Student: What are we starting from, and how does it sit?

Tutor: A nanobody against a helix-turn-helix protein. All structures and outcomes here are computed, not measured.

Student: The target sequence is: MLNRALFKAELVKNGYTFKSMANEIGISERTFSTRVKTGDFGSSEIDIMVDRLHIKDPRPVFFAQLVT

The starting nanobody is: QVQLQESGGGLVQAGGSLRLSCAASGGISSISDMAWFRQAPGKAREFAAGIDFEFDYTDYEDSVKGRFTISRDNAKNTMYLQMNSLKPEDTAVYYCAAGLRDINIPIFDMSAYAYWGKGTQVTVSS

The two are predicted to dock like this:
Amino acid sequence: MLNRALFKAELVKNGYTFKSMANEIGISERTFSTRVKTGDFGSSEIDIMVDRLHIKDPRPVFFAQLVT
Amino acid sequence: QVQLQESGGGLVQAGGSLRLSCAASGGISSISDMAWFRQAPGKAREFAAGIDFEFDYTDYEDSVKGRFTISRDNAKNTMYLQMNSLKPEDTAVYYCAAGLRDINIPIFDMSAYAYWGKGTQVTVSS
């Protein structure tokens, strides 16, 4: 499950837009938007974004759980 | 409890322009997406243009891309569709639609939208 607020924060922190990150992982902006809505990013897409966004722990962002 | 009111439809000659407005009222703070869908005579309702407010992303159906521009005025709670270079095939009833934040469906999909306006007729004569 994608945490959209954290994901948006990582994009902004690293100077990416939807367009520029979509280009980075090799998909259209429309497909990228669809992935954000569904949380259905592939593992290779997540690996690229983790690298480009310098994410230490991808779990809170890409595999969010409602456990505190 | 979101209420949507379209305006700006009418009759225009091919090559002309129209600007549609959709005024939102009620529980509008919960809206995350808005879109225009259109239904031509004898056809299914189809996506024309949409906007995702969370990421400031806009999307357009290919047949209107470059001719239509979706925008919004947050101060007035109003979404607009600027329609330029109109063609007879743009003739349809145009519906404003609004979706809530918790709906995880792409903005081009009609099922993303819980609230709908009554529609406004756009007629483009040749």

Tutor: We number sequentially along each chain, and residues are the nanobody's unless I say they are the target's. Asp33 in CDR1 and Asp52, Glu54 and Asp59 in CDR2 form salt bridges with target Lys37, Arg4 and Arg30. CDR2's Phe55 and Tyr57 flank target Phe18, while CDR3 reaches target Arg4, Arg30 and Thr34.

Student: What does p.Asp33Phe/p.Ile107Val/p.Phe108Gln do?

Tutor: It is a large predicted loss. Asp33 pairs with target Lys37, Ile107 grazes that lysine, and Phe108 rests on target Arg30. The candidate has no reliable pose, so its contacts are unknown, but phenylalanine cannot replace the salt bridge.

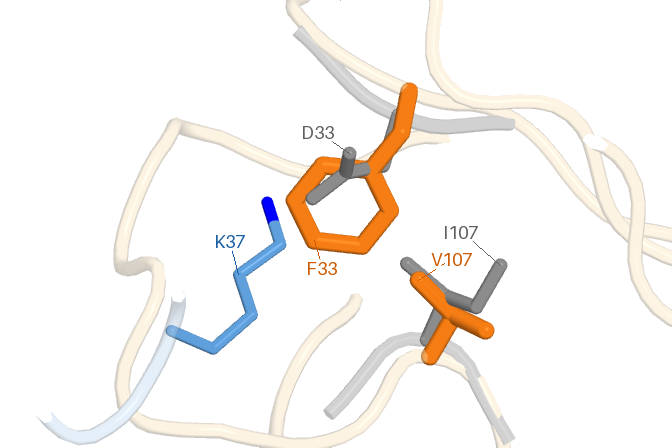
p.Asp33Phe/p.Ile107Val overlaid on the starting pose by target Lys37, with old side chains gray, new ones orange and target residues blue. Throughout, dashed lines are the polar contacts of just the one model drawn; the text counts only contacts that most of the models share.

Student: And p.Phe55Trp/p.Tyr57Trp?

Tutor: That is a better predicted binder and becomes the current lead. Trp55 keeps target Lys8, Phe18 and Val36, and trades target Arg4 for Phe7 and Leu11. Trp57 keeps target Phe18, Glu29 and Ser33, adding packing on target Arg30 and a hydrogen bond to Glu29. The larger rings probably cover more nonpolar surface, though their shares cannot be separated. Meanwhile Glu54 stops packing on target Arg4, and framework Tyr60 loses a backbone hydrogen bond to target Arg30.

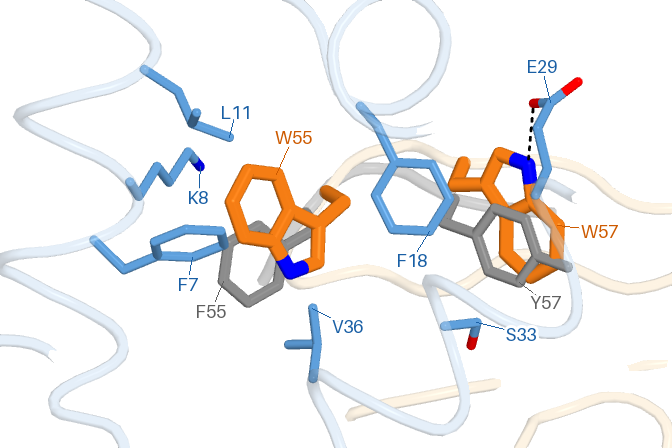
p.Phe55Trp/p.Tyr57Trp with target Phe7, Leu11, Phe18 and Glu29.

Student: How about p.Ile105Pro/p.Phe108Leu in CDR3?

Tutor: It scores far below the current lead, with no dependable pose. Ile105 only brushes target Lys37, so proline may instead disturb the loop's shape. Leucine also removes the ring lying on target Arg30.

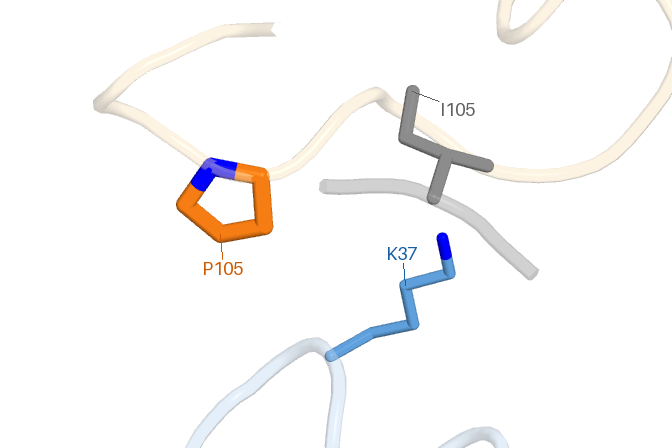
p.Ile105Pro overlaid on the lead's pose near target Lys37.

Student: What about p.Glu54Ser/p.Phe108Tyr?

Tutor: The pair is predicted to impair binding severely, and its placement is uncertain. Tyrosine retains a ring at 108, but serine gives up Glu54's salt bridge with target Arg4, a plausible cost.

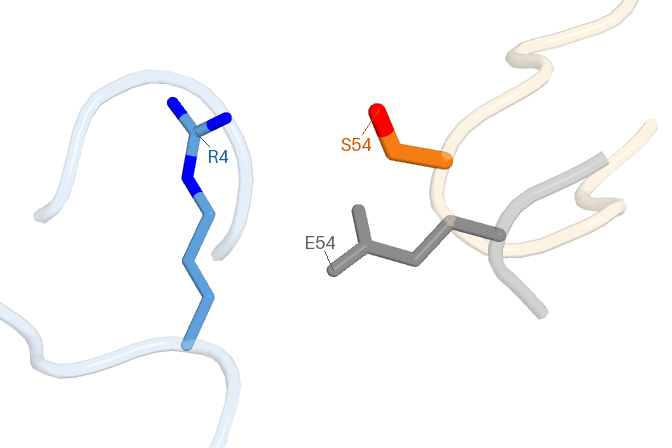
p.Glu54Ser beside target Arg4.

Student: And p.Trp55Gln/p.Ile105Trp?

Tutor: A much poorer predicted binder, without a settled pose. Polar glutamine seems ill suited to replace Trp55 against target Phe7, Leu11, Phe18 and Val36. Tryptophan at 105 also adds bulk where contact is marginal.

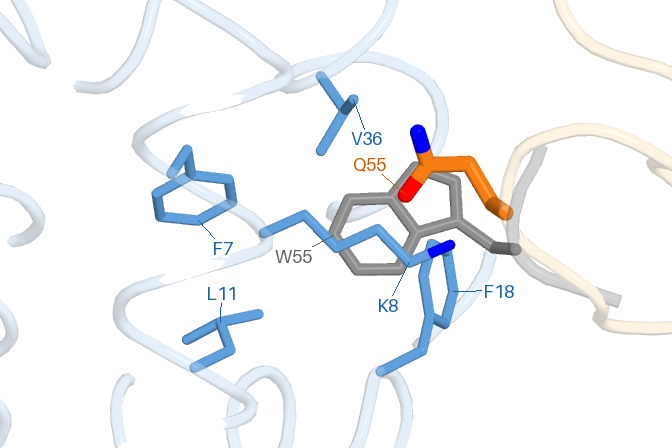
p.Trp55Gln overlaid on the lead's pose among target Phe7, Lys8, Leu11, Phe18 and Val36.

Student: What happens with p.Asp33Tyr/p.Ile105Leu/p.Phe108Pro?

Tutor: Predicted binding falls sharply, and no clear pose emerges. Leucine is a mild change, but tyrosine removes a charge facing target Lys37, and proline replaces the ring on target Arg30 while constraining the backbone. Either could matter.

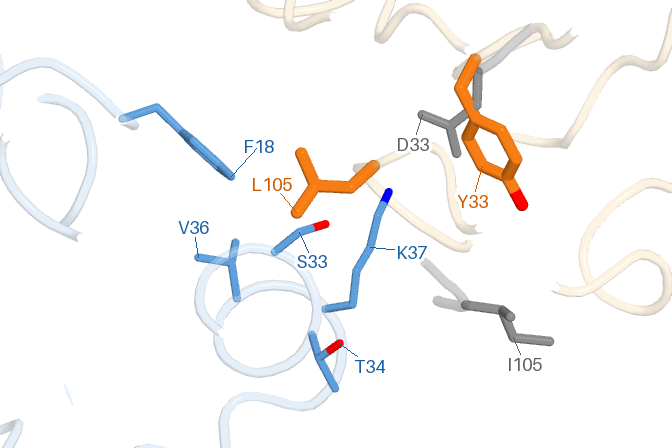
p.Asp33Tyr/p.Ile105Leu overlaid on the lead's pose near target Ser33, Thr34 and Lys37.

Student: Take p.Trp57Leu/p.Asp59Arg.

Tutor: That scores far below the current lead and cannot be placed reliably. Leucine cannot make Trp57's hydrogen bond to target Glu29. Asp59 pairs with target Arg30, so an arginine there probably turns attraction into repulsion.

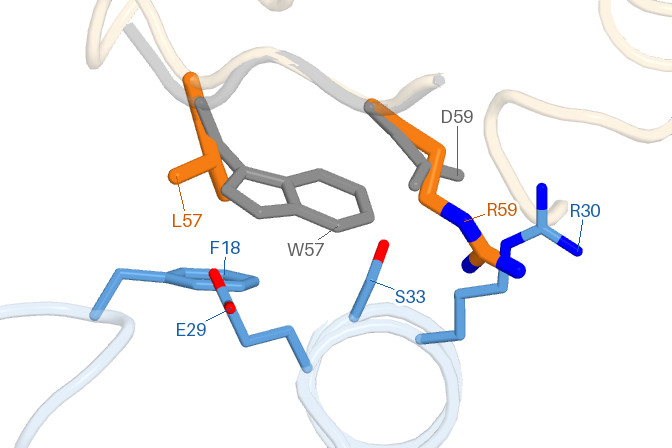
p.Trp57Leu/p.Asp59Arg overlaid on the lead's pose by target Phe18, Glu29 and Arg30.

Student: And p.Asp33Gly/p.Glu54Lys?

Tutor: A heavy predicted loss, with the pose unresolved. The acids pairing with target Lys37 and Arg4 both go, and the added lysine probably suits this positive surface poorly.

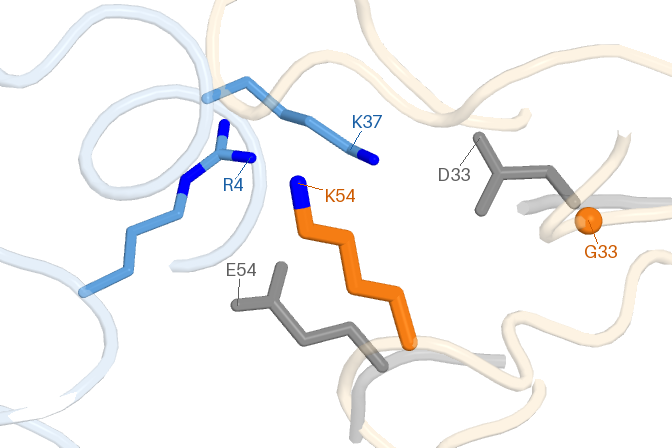
p.Asp33Gly/p.Glu54Lys overlaid on the lead's pose by target Arg4 and Lys37.

Student: What does p.Ile103His/p.Asn104Gln/p.Ile105Asn do?

Tutor: It is predicted to improve binding, so all three carry forward. Ile103 has no consistent contact, whereas His103 packs on target Lys37 and makes a backbone hydrogen bond to target Arg4. Asn104 engages both of those residues, but Gln104 only skims them, and position 105 stays marginal.

Elsewhere, Glu54 moves its salt bridge from target Arg4 to Lys8 and packs there, and Tyr60 regains its bond. Trp55 leaves target Val36, and Asp59 loses its packing on target Arg30 but keeps the salt bridge. The gain may come from this whole rearrangement.

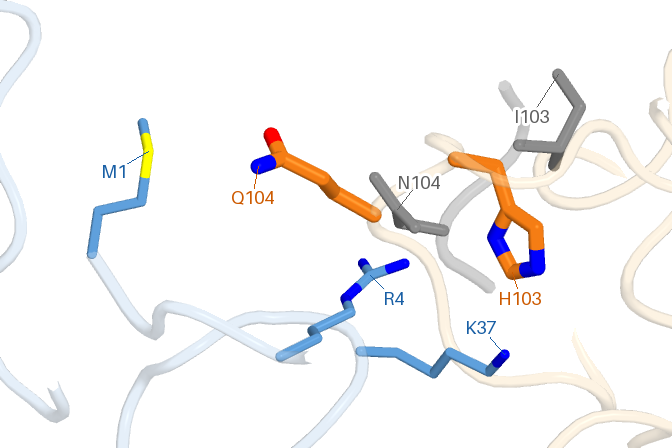
p.Ile103His/p.Asn104Gln with target Met1, Arg4 and Lys37.

Student: How does p.Asp52Tyr/p.Asp102Tyr/p.Phe108Gln fare?

Tutor: It is a far poorer predicted binder, lacking a trustworthy pose. Asp52's salt bridge with target Lys37 is a likely casualty. Asp102, which just reaches target Arg4, and the ring on target Arg30 go too, so the cause is not isolated.

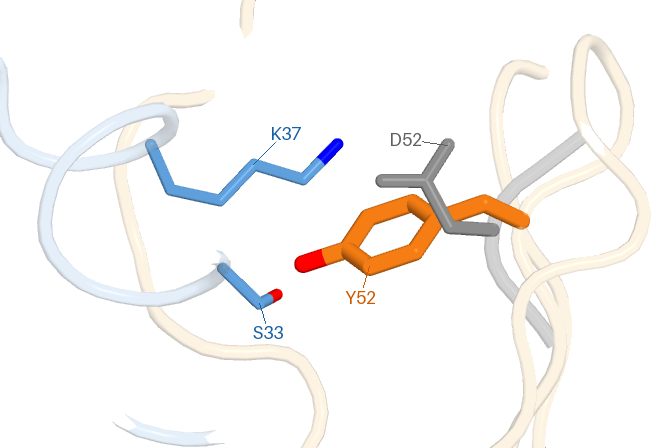
p.Asp52Tyr overlaid on the lead's pose near target Ser33 and Lys37.

Student: And p.Phe108Gln/p.Asp109Ser?

Tutor: A predicted gain, making this the current lead. Gln108 packs on target Arg30 as phenylalanine does, and neither residue at 109 makes steady contact, so the contacts leave the gain unexplained. Still, position 108 apparently needs no ring, which points to the accompanying mutations in the earlier Gln108 candidates.

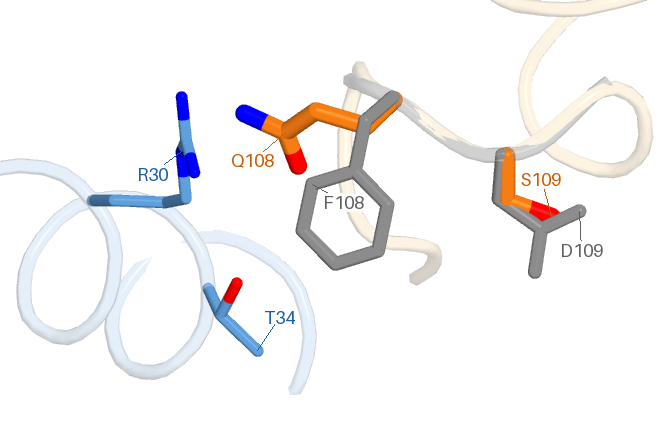
p.Phe108Gln/p.Asp109Ser near target Arg30 and Thr34.

Student: What about p.Asp33Asn/p.Glu54Asp/p.Trp57Leu?

Tutor: It scores far lower, and its pose is doubtful. Asparagine removes a charge paired with target Lys37, the shorter aspartate may not reach target Lys8, and leucine offers less surface than Trp57. Even modest changes may add up.

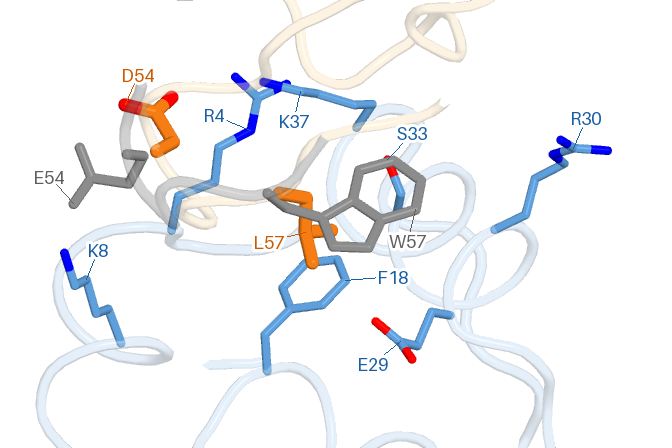
p.Glu54Asp/p.Trp57Leu overlaid on the lead's pose with target Lys8, Phe18 and Glu29.

Student: And p.Gln104Val/p.Pro106Thr/p.Ile107Asp?

Tutor: A steep predicted loss, with no convincing pose. Gln104 touches little, but Pro106 sits on target Thr34 and Ile107 now packs on target Lys37. That packing, or proline's rigidity, may matter more than another acid near the lysine.

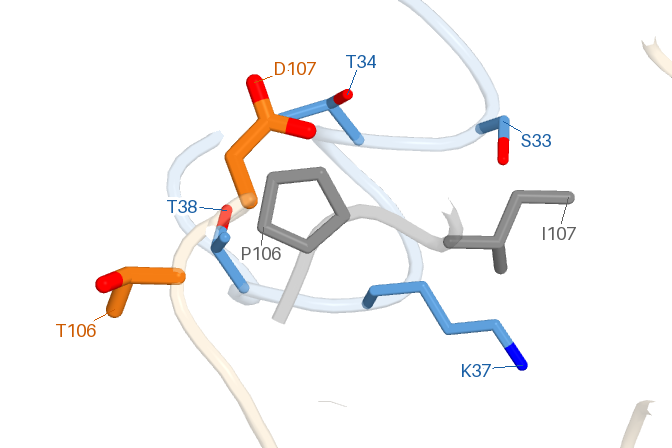
p.Pro106Thr/p.Ile107Asp overlaid on the lead's pose by target Thr34 and Lys37.

Student: How about p.Trp57His/p.Asp59Trp?

Tutor: Those are predicted to impair binding greatly, leaving the pose uncertain. Histidine's smaller ring probably spans less of target Phe18, Glu29, Arg30 and Ser33, and tryptophan at 59 forfeits the salt bridge with target Arg30.

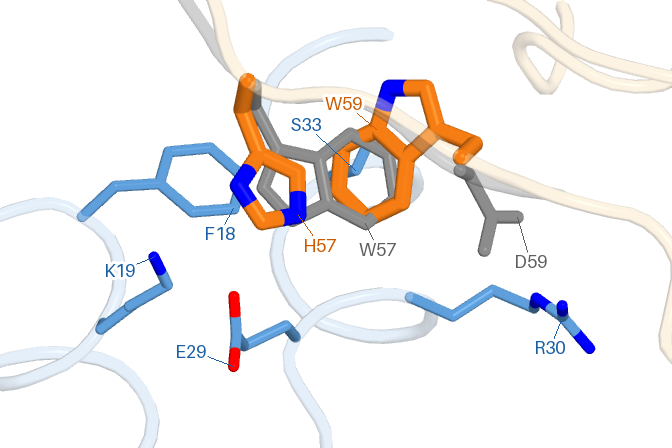
p.Trp57His/p.Asp59Trp overlaid on the lead's pose near target Phe18, Glu29 and Arg30.

Student: What does p.Trp57Lys/p.Gln104Glu do?

Tutor: It makes a much poorer predicted binder that finds no firm pose. Lysine could in principle pair with target Glu29, but it lacks Trp57's broad face and would sit near target Arg30. Gln104's contacts are too faint to say what glutamate does.

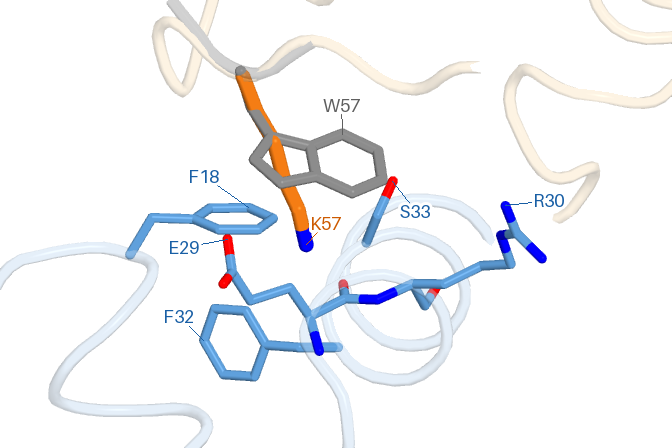
p.Trp57Lys overlaid on the lead's pose by target Phe18, Glu29 and Arg30.

Student: And p.Gln104Met/p.Asn105Asp/p.Pro106Arg?

Tutor: Predicted binding drops a long way, again without a credible pose. Positions 104 and 105 make only glancing contact, so suspicion falls on swapping Pro106, against target Thr34, for a long cation near target Arg30 and Lys37.

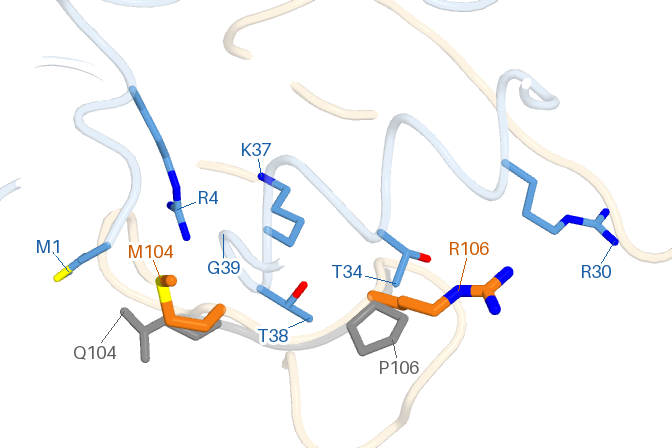
p.Gln104Met/p.Pro106Arg overlaid on the lead's pose near target Arg4, Arg30, Thr34 and Lys37.

Student: Which design comes out best overall?

Tutor: The one carrying p.Phe55Trp/p.Tyr57Trp/p.Ile103His/p.Asn104Gln/p.Ile105Asn/p.Phe108Gln/p.Asp109Ser. It is a far better predicted binder than the start, with a confidently modelled interface.

Its sequence is: QVQLQESGGGLVQAGGSLRLSCAASGGISSISDMAWFRQAPGKAREFAAGIDFEWDWTDYEDSVKGRFTISRDNAKNTMYLQMNSLKPEDTAVYYCAAGLRDHQNPIQSMSAYAYWGKGTQVTVSS

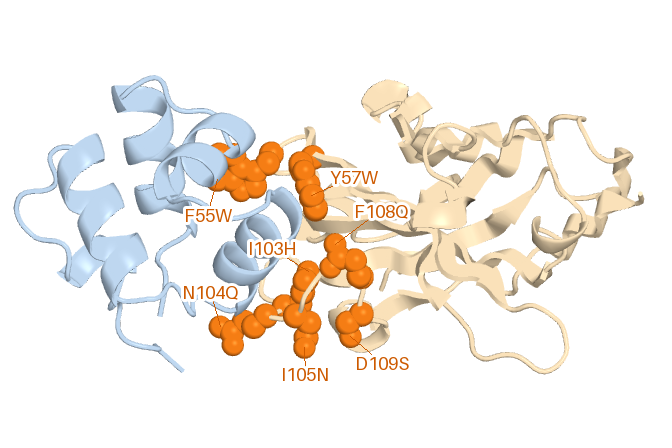
The final complex, with the target pale blue, the nanobody pale orange and side chains that differ from the start as orange spheres.

Student: So what does this target want from a binder?

Tutor: The predictions favor acids facing its basic residues: Asp33 and Asp52 for target Lys37, Glu54 for target Lys8, and Asp59 for target Arg30. They favor large aromatics in CDR2, with Trp55 on target Phe7, Leu11 and Phe18, and Trp57 between target Phe18 and Arg30, hydrogen bonding to Glu29.

In CDR3, Arg101 and His103 make backbone hydrogen bonds to target Arg4, His103 and Ile107 pack on target Lys37, Pro106 covers target Thr34, and glutamine serves at 108. Avoid neutralizing or reversing those acids, shrinking the tryptophans or replacing Pro106, remembering that every candidate combines mutations, so each single preference is an inference.